# Substitutions in a minibinder against Lachnospiraceae shikimate kinase

Target, shikimate kinase from Lachnospiraceae: MQIYLIGFMGTGKTSTGEALSKLTGRELFDTDDLIVSQERKSITEIFKESGEEGFREIETGVFKKLSEKQGNSIISCGGGAPLREKNVSYMKKNGTVVRLTATAETVYDRVKGDTLRPLLQAKDPLERIKTLMNQREEAYSAAADITVETDDKTPEEVAAIICESLTK

Starting binder: PSKEELKELLERLKEVNEEVEKALAEGVNVKEAFKKANKVLKEADDARELIIEAGLRKEYEEVAKQAKENILVYYKFH

This is the structural model for those sequences.
Amino acid sequence: MQIYLIGFMGTGKTSTGEALSKLTGRELFDTDDLIVSQERKSITEIFKESGEEGFREIETGVFKKLSEKQGNSIISCGGGAPLREKNVSYMKKNGTVVRLTATAETVYDRVKGDTLRPLLQAKDPLERIKTLMNQREEAYSAAADITVETDDKTPEEVAAIICESLTK
Amino acid sequence: PSKEELKELLERLKEVNEEVEKALAEGVNVKEAFKKANKVLKEADDARELIIEAGLRKEYEEVAKQAKENILVYYKFH
Repeated sequence: MQIYLIGFMGTGKTSTGEALSKLTGRELFDTDDLIVSQERKSITEIFKESGEEGFREIETGVFKKLSEKQGNSIISCGGGAPLREKNVSYMKKNGTVVRLTATAETVYDRVKGDTLRPLLQAKDPLERIKTLMNQREEAYSAAADITVETDDKTPEEVAAIICESLTK
Repeated sequence: PSKEELKELLERLKEVNEEVEKALAEGVNVKEAFKKANKVLKEADDARELIIEAGLRKEYEEVAKQAKENILVYYKFH
């Protein structure tokens, strides 16, 4: 019974995953790290050599392998993973899909401190982020078994909510 | 390939990098811009040793770094 964390960039998947790992004693894996370890190549090298399509097939292969394991790990998923129905199918085979959400304003505040210069040069960066989030809404909603809003909560509070939902 | 042809390849990489950055900011033709830029990046990387032999290491490293940073931005949002 794996726990799969999904959500748009900036919704706190990493910090929630760490808090949930500490709370439950479950081991935490990040699918990007698993891809890099398997391929012995960085994300940028994989995109350069194989394109987006090649990267997504490698990613699906990682979810297939995860679906074949018995365990109770926490899996932090790349933001694009739930856009492929096959990936979601693998997640649900042996786990519960937990979606983290945040407002577009919260996402903007979290990412504007990063080196995301092209996106921040948009005429209206917040509106650009809202558009991207809206484009993902249907896929994330369809994938989720549980949805947790993160805007006004610490990672520890979010992790506790996740645990309570899973034990009931 | 001559030194001038290698310089033209690096200038082309710089141009497609800027096209990607504009596409990311505007949200229009992002995938097409990225496919085009990735193809030019691969051409430059395949010629890497020749570029270095021609004395163009610094130029190559600058434009290749920009291309890789653009890939990471694209990946985070797509």

All structures are computed rather than measured, so every effect on binding is a prediction.

## K31H/K42E

The K31H/K42E candidate's predicted engagement with the target falls sharply relative to the template (the best design so far, here the starting binder). In the template's helix 2, K31 forms a salt bridge with target E52, and K42 grazes target K48 and E49. The candidate has no reliably modeled binding position. Losing the salt bridge may contribute, since histidine is shorter and mostly uncharged, but the two effects cannot be separated.

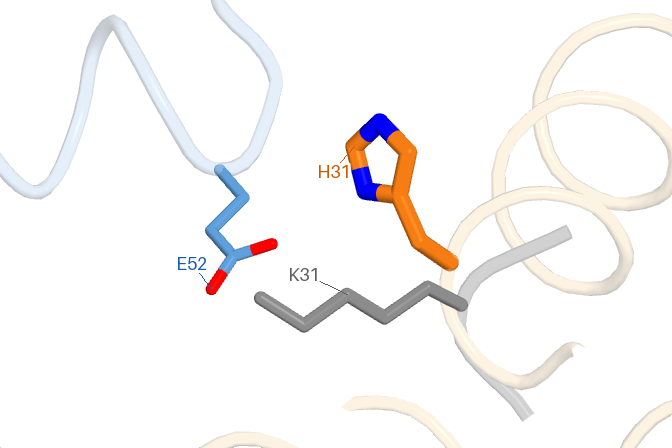
K31H near target E52, with the old side chain gray, the new one orange and target residues blue. Throughout, dashed lines are the polar contacts of just the one model drawn; some don't hold up in repeat predictions, and the text doesn't count them.

## L24A/N38F

L24A/N38F leaves predicted affinity about level with the template. In helix 1, A24 gives up leucine's packing against target P118 but keeps the backbone hydrogen bond to target R128. In helix 2, N38 touches target K48 and hydrogen-bonds to the backbone of F47 and K48, whereas F38 only packs against F47. Binder L72 also reaches target I43. The gains may offset the losses.

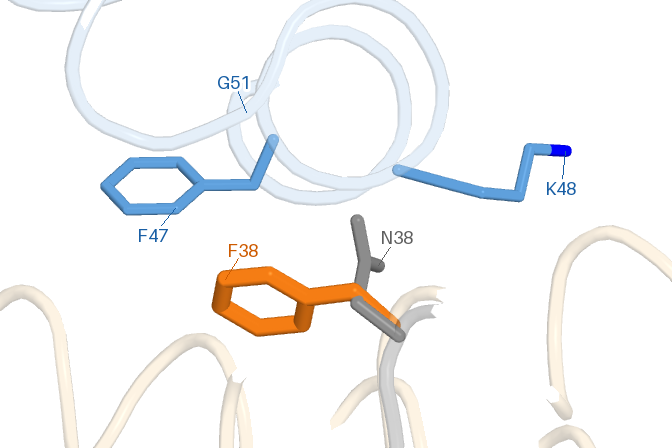
N38F beside target F47, K48 and G51.

## K68R

In the K68R candidate, the binder's modeled hold on the target is essentially unchanged. Both side chains pack against target T44 from helix 3. Arginine adds a salt bridge to target E45 but also approaches the positive target K48, so attraction and repulsion may cancel. The template is retained.

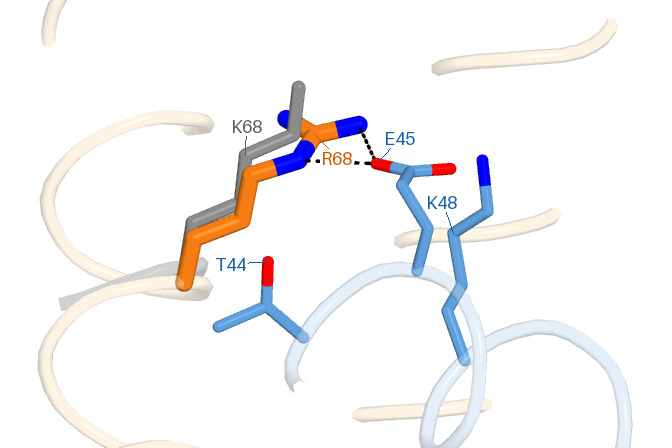
K68R with target T44, E45 and K48.

## F34L/Q66R

With F34L/Q66R in place, the binder is predicted to outperform the template. Position 34, in helix 2, has no persistent target contact before or after. Position 66, in helix 3, goes from having none to placing a positive charge near target R117, normally an unfavorable arrangement. Binder H78 gains packing against target L132, while backbone hydrogen bonds to target K48 and R56 disappear. These contacts do not readily explain the gain. Both substitutions enter the template.

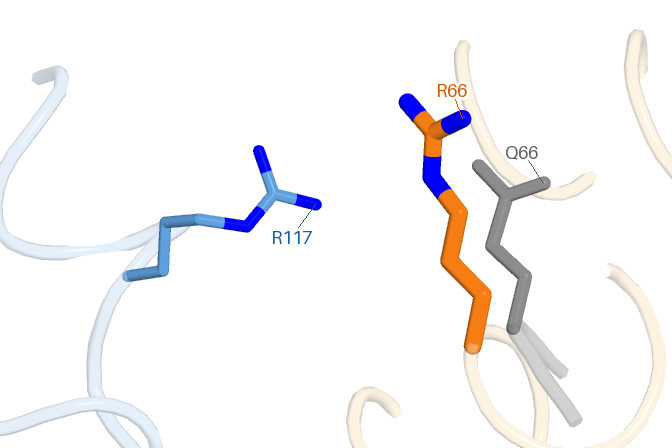
Q66R near target R117.

## E21W/K76M

E21W/K76M lowers predicted affinity. In the template, E21 of helix 1 packs against target P118 and forms a salt bridge with target R117; tryptophan preserves only the packing. In helix 3, M76 keeps lysine's contact with target M9 and adds L116, while binder A25 loses target A122. The missing salt bridge is a plausible cause, though the pair does not isolate it.

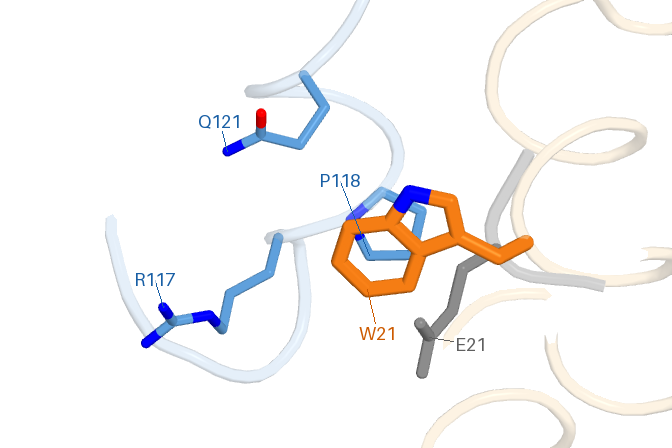
E21W with target R117, P118 and Q121.

## E21D/A25S

Carrying E21D/A25S, the modeled complex appears less stable than the template's. D21 keeps the negative charge but loses the bridge to target R117 and only brushes P118, suggesting that aspartate is too short. One helical turn along, S25 still packs against target A122 but lacks the backbone hydrogen bond that A25 makes to target R128. Either change could contribute.

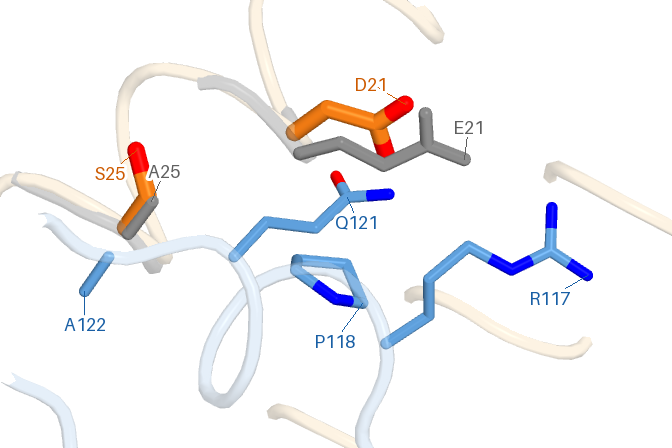
E21D and A25S beside target R117, P118, Q121 and A122.

## E21K

The E21K candidate's engagement with the target is predicted to weaken. Lysine hydrogen-bonds to target Q121 but gives up both the R117 salt bridge and the P118 packing. This single substitution, read alongside the tryptophan and aspartate candidates, suggests that position 21 needs both glutamate's charge and its reach.

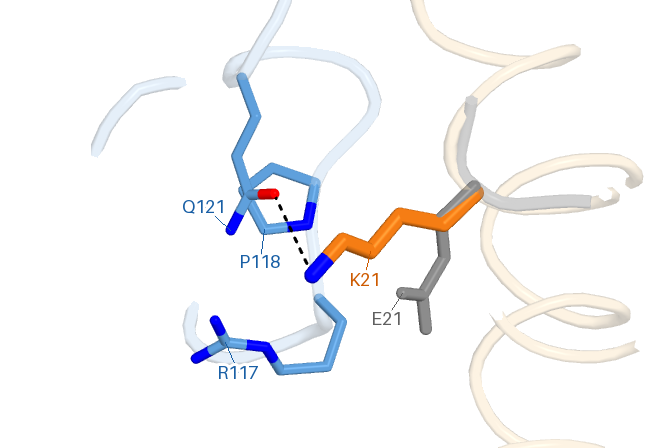
E21K with target R117, P118 and Q121.

## Y74F/F77R

Y74F/F77R brings a large loss of predicted affinity. In the template's helix 3, Y74 packs against target F47 and E52 and hydrogen-bonds to E52, while F77 rests among target F8, M9, L116, L119 and L132. The candidate cannot be placed on the target with confidence. Removing the tyrosine hydroxyl and introducing a charge into a hydrophobic patch are both plausible costs.

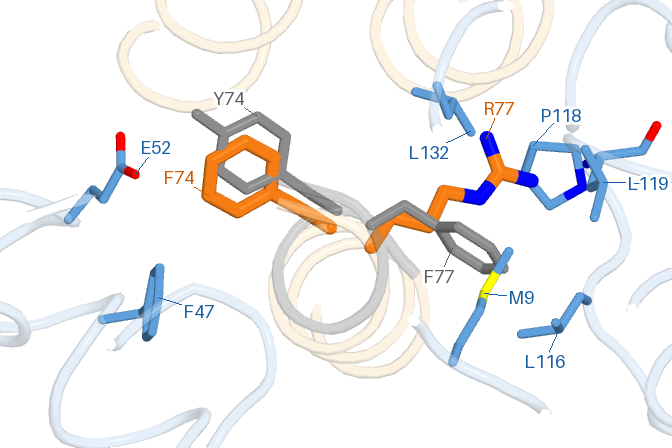
Y74F and F77R with target M9, F47, E52, L116, L119 and L132.

## K22E

In the K22E candidate, the predicted hold on the target stays about the same. Neither side chain at this helix 1 position makes a lasting target contact, which probably explains why the charge reversal is tolerated. The template is retained.

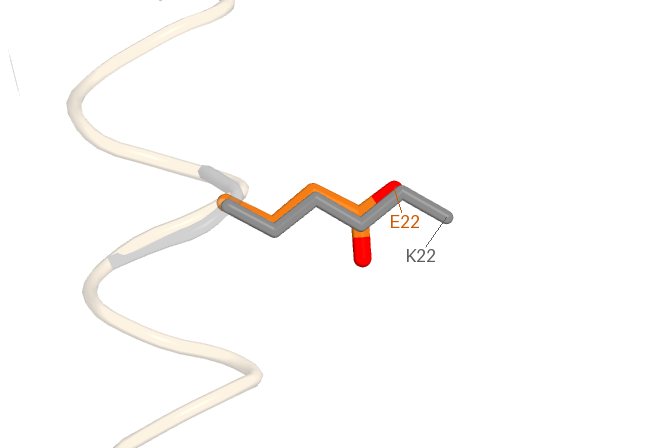
K22E, with no target residue close enough to be drawn.

## N38I

With N38I in place, the binder surpasses the template in predicted affinity. N38 by now only skims target F47 and K48, whereas isoleucine packs against both. Its branched, nonpolar side chain probably suits the phenyl ring and the aliphatic stem of the lysine. The earlier F38, paired with L24A, packed against F47 alone and brought no net gain. Elsewhere, binder E69 gains a salt bridge to target R117, and binder D45 loses packing against K48. N38I is carried forward.

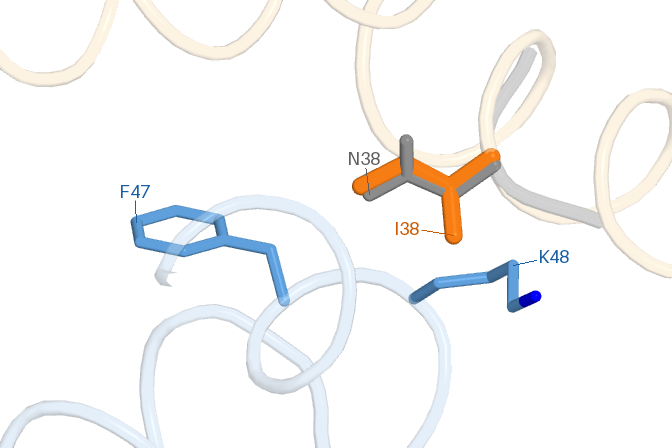
N38I beside target F47 and K48.

## L24F/K76L

L24F/K76L greatly lowers predicted affinity. F24 keeps leucine's contacts with target P118 and R128 and adds L119, while L76 packs against target M9 as lysine does. However, binder A25 loses its backbone hydrogen bond to R128, and binder L72 loses target I43. The bulkier ring may shift the binder, but the contacts do not account for so large a drop.

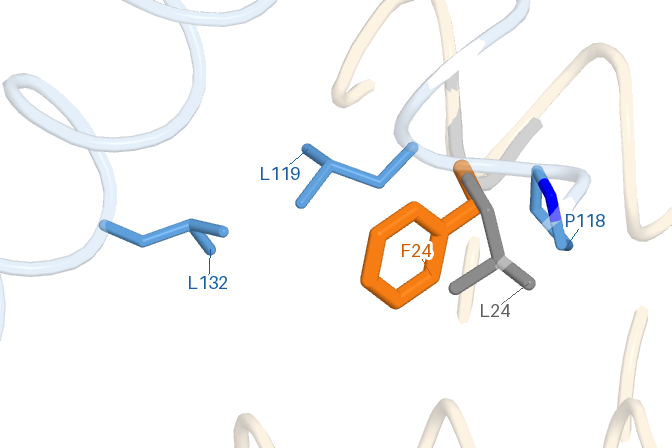
L24F with target P118, L119 and L132.

## L24F/F77Q

Carrying L24F/F77Q, the complex is predicted to be less stable than the template's. Here F24 loses packing against target P118. Q77 retains target L132 and the backbone hydrogen bond to target R136, but loses F8, M9, L116 and L119. A smaller, polar side chain probably covers this hydrophobic patch poorly, although L24F may share the cost.

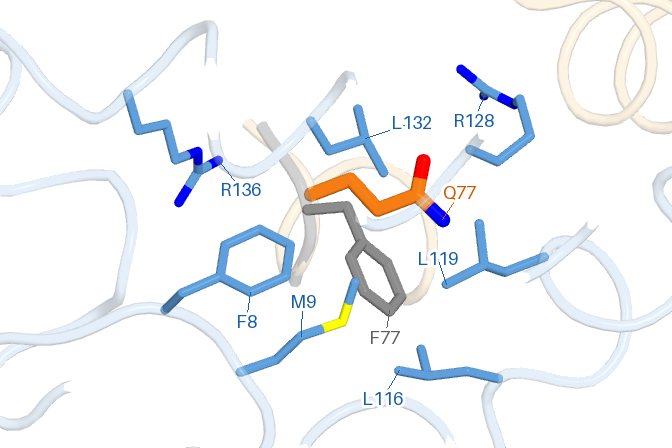
F77Q with target F8, M9, L116, L119 and L132.

## L9K/V73Y

The L9K/V73Y candidate's predicted engagement with the target intensifies greatly. Binder position 9, in helix 1, makes no stable target contact with either side chain. In helix 3, V73 packs against only target P118, whereas Y73 spans L116, P118 and L119. Binder E21 also gains packing against target R117 and a hydrogen bond to Q121, although binder Y74 loses target F47 and binder F77 loses L119. Broader coverage of the target loop and adjoining helix by the aromatic ring is the likeliest explanation, but V73Y is not tested alone. Both substitutions enter the template.

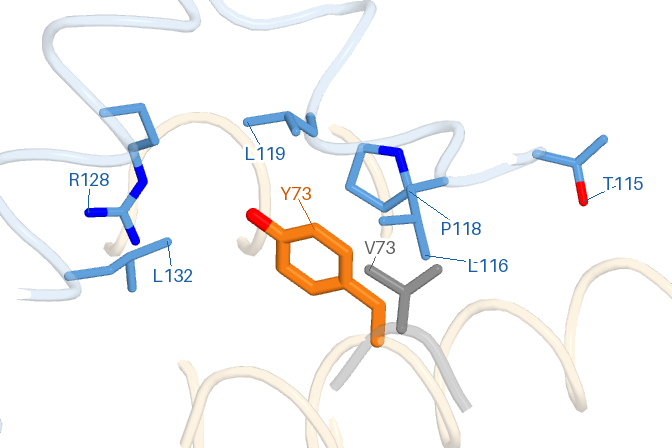
V73Y with target L116, P118 and L119.

## K42Q/Y74K

K42Q/Y74K produces a steep fall in predicted affinity. Q42 keeps lysine's packing against target K48 and adds a hydrogen bond to its backbone. K74 replaces tyrosine's packing and hydrogen bond at target E52 with a salt bridge, and binder E21 loses its packing against target R117 and P118 and its hydrogen bond to Q121. A charge pair may be a poor substitute for the tyrosine ring, though K42Q cannot be excluded as a cause.

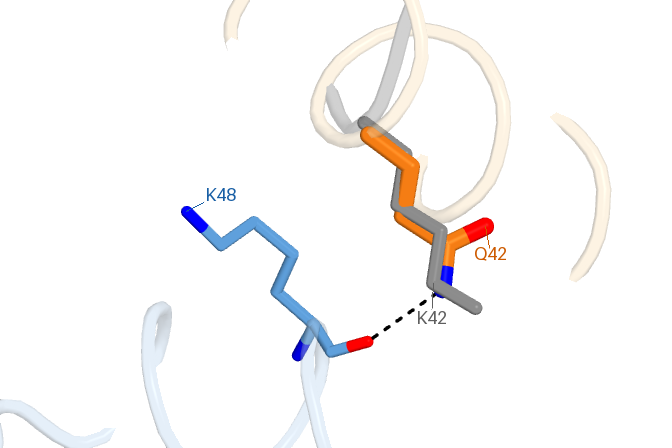
K42Q beside target K48.

## A25V

In the A25V candidate, the modeled hold on the target is roughly unchanged. Valine keeps alanine's contacts with target P118, Q121 and R128 and adds A122. In exchange, binder L24 loses P118, and binder E21 loses its R117 packing and Q121 hydrogen bond. The extra bulk seems merely to redistribute contacts, and A25 is retained.

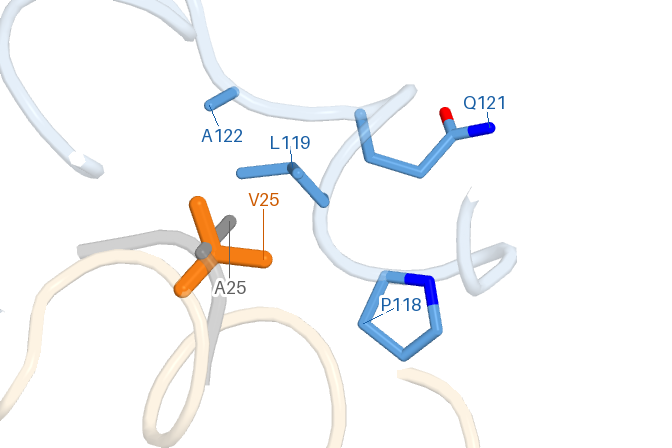
A25V with target P118, L119, Q121 and A122.

## K22R/K76R

With K22R/K76R in place, the binder approximately matches the template in predicted affinity. Like the lysines they replace, R22 grazes target Q121 and R76 packs against target M9. Conserved charge and similar length probably explain the tie, and neither substitution is adopted.

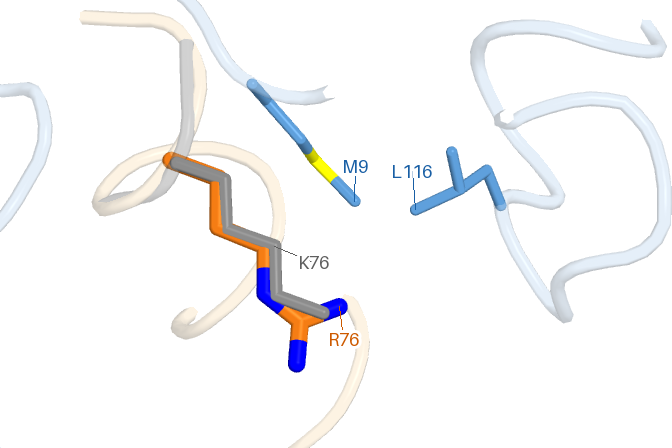
K76R with target M9 and L116.

## Final design

The best design overall is the L9K/V73Y candidate, which carries L9K/F34L/N38I/Q66R/V73Y and is predicted to bind far better than the starting binder.

Final binder: PSKEELKEKLERLKEVNEEVEKALAEGVNVKEALKKAIKVLKEADDARELIIEAGLRKEYEEVAKRAKENILYYYKFH

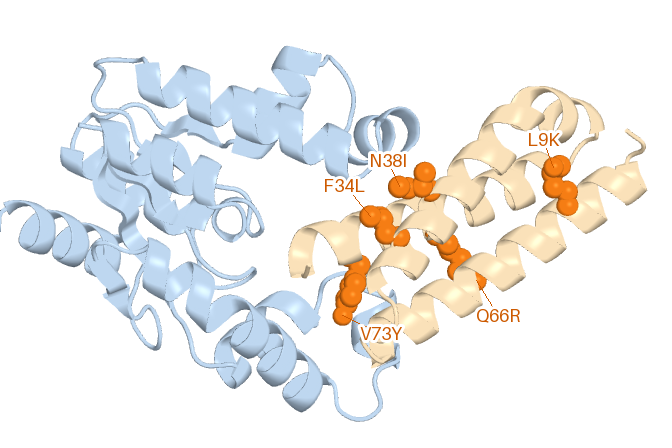
The final complex, with the target pale blue, the binder pale orange and side chains that differ from the start as orange spheres.

## What the predictions favor

The predictions favor an aromatic end to binder helix 3. Y73 covers target L116, P118 and L119, F77 contacts target F8, M9, L116 and L132, and Y74 packs against and hydrogen-bonds to target E52. Binder Y75, never varied, hydrogen-bonds to target D32 and packs against I43, F47, F55 and R56.

In helix 2, isoleucine is favored at position 38, against target F47 and K48, and L34 packs against F47 and E52 in the final model. In helix 1, position 21 favors glutamate, which pairs with target R117, while L24 and A25 rest on target P118. Binder position 22 tolerates either charge, and positions 68 and 76 accept lysine or arginine.

The clearest change to avoid is reversing the charge of binder E21. Other replacements of E21, polar or charged residues at 77, loss of Y74, phenylalanine at 24, nonpolar residues at 76 and substitutions at 31 or 42 also accompany weaker predicted binding, but only in pairs, so their individual costs remain uncertain.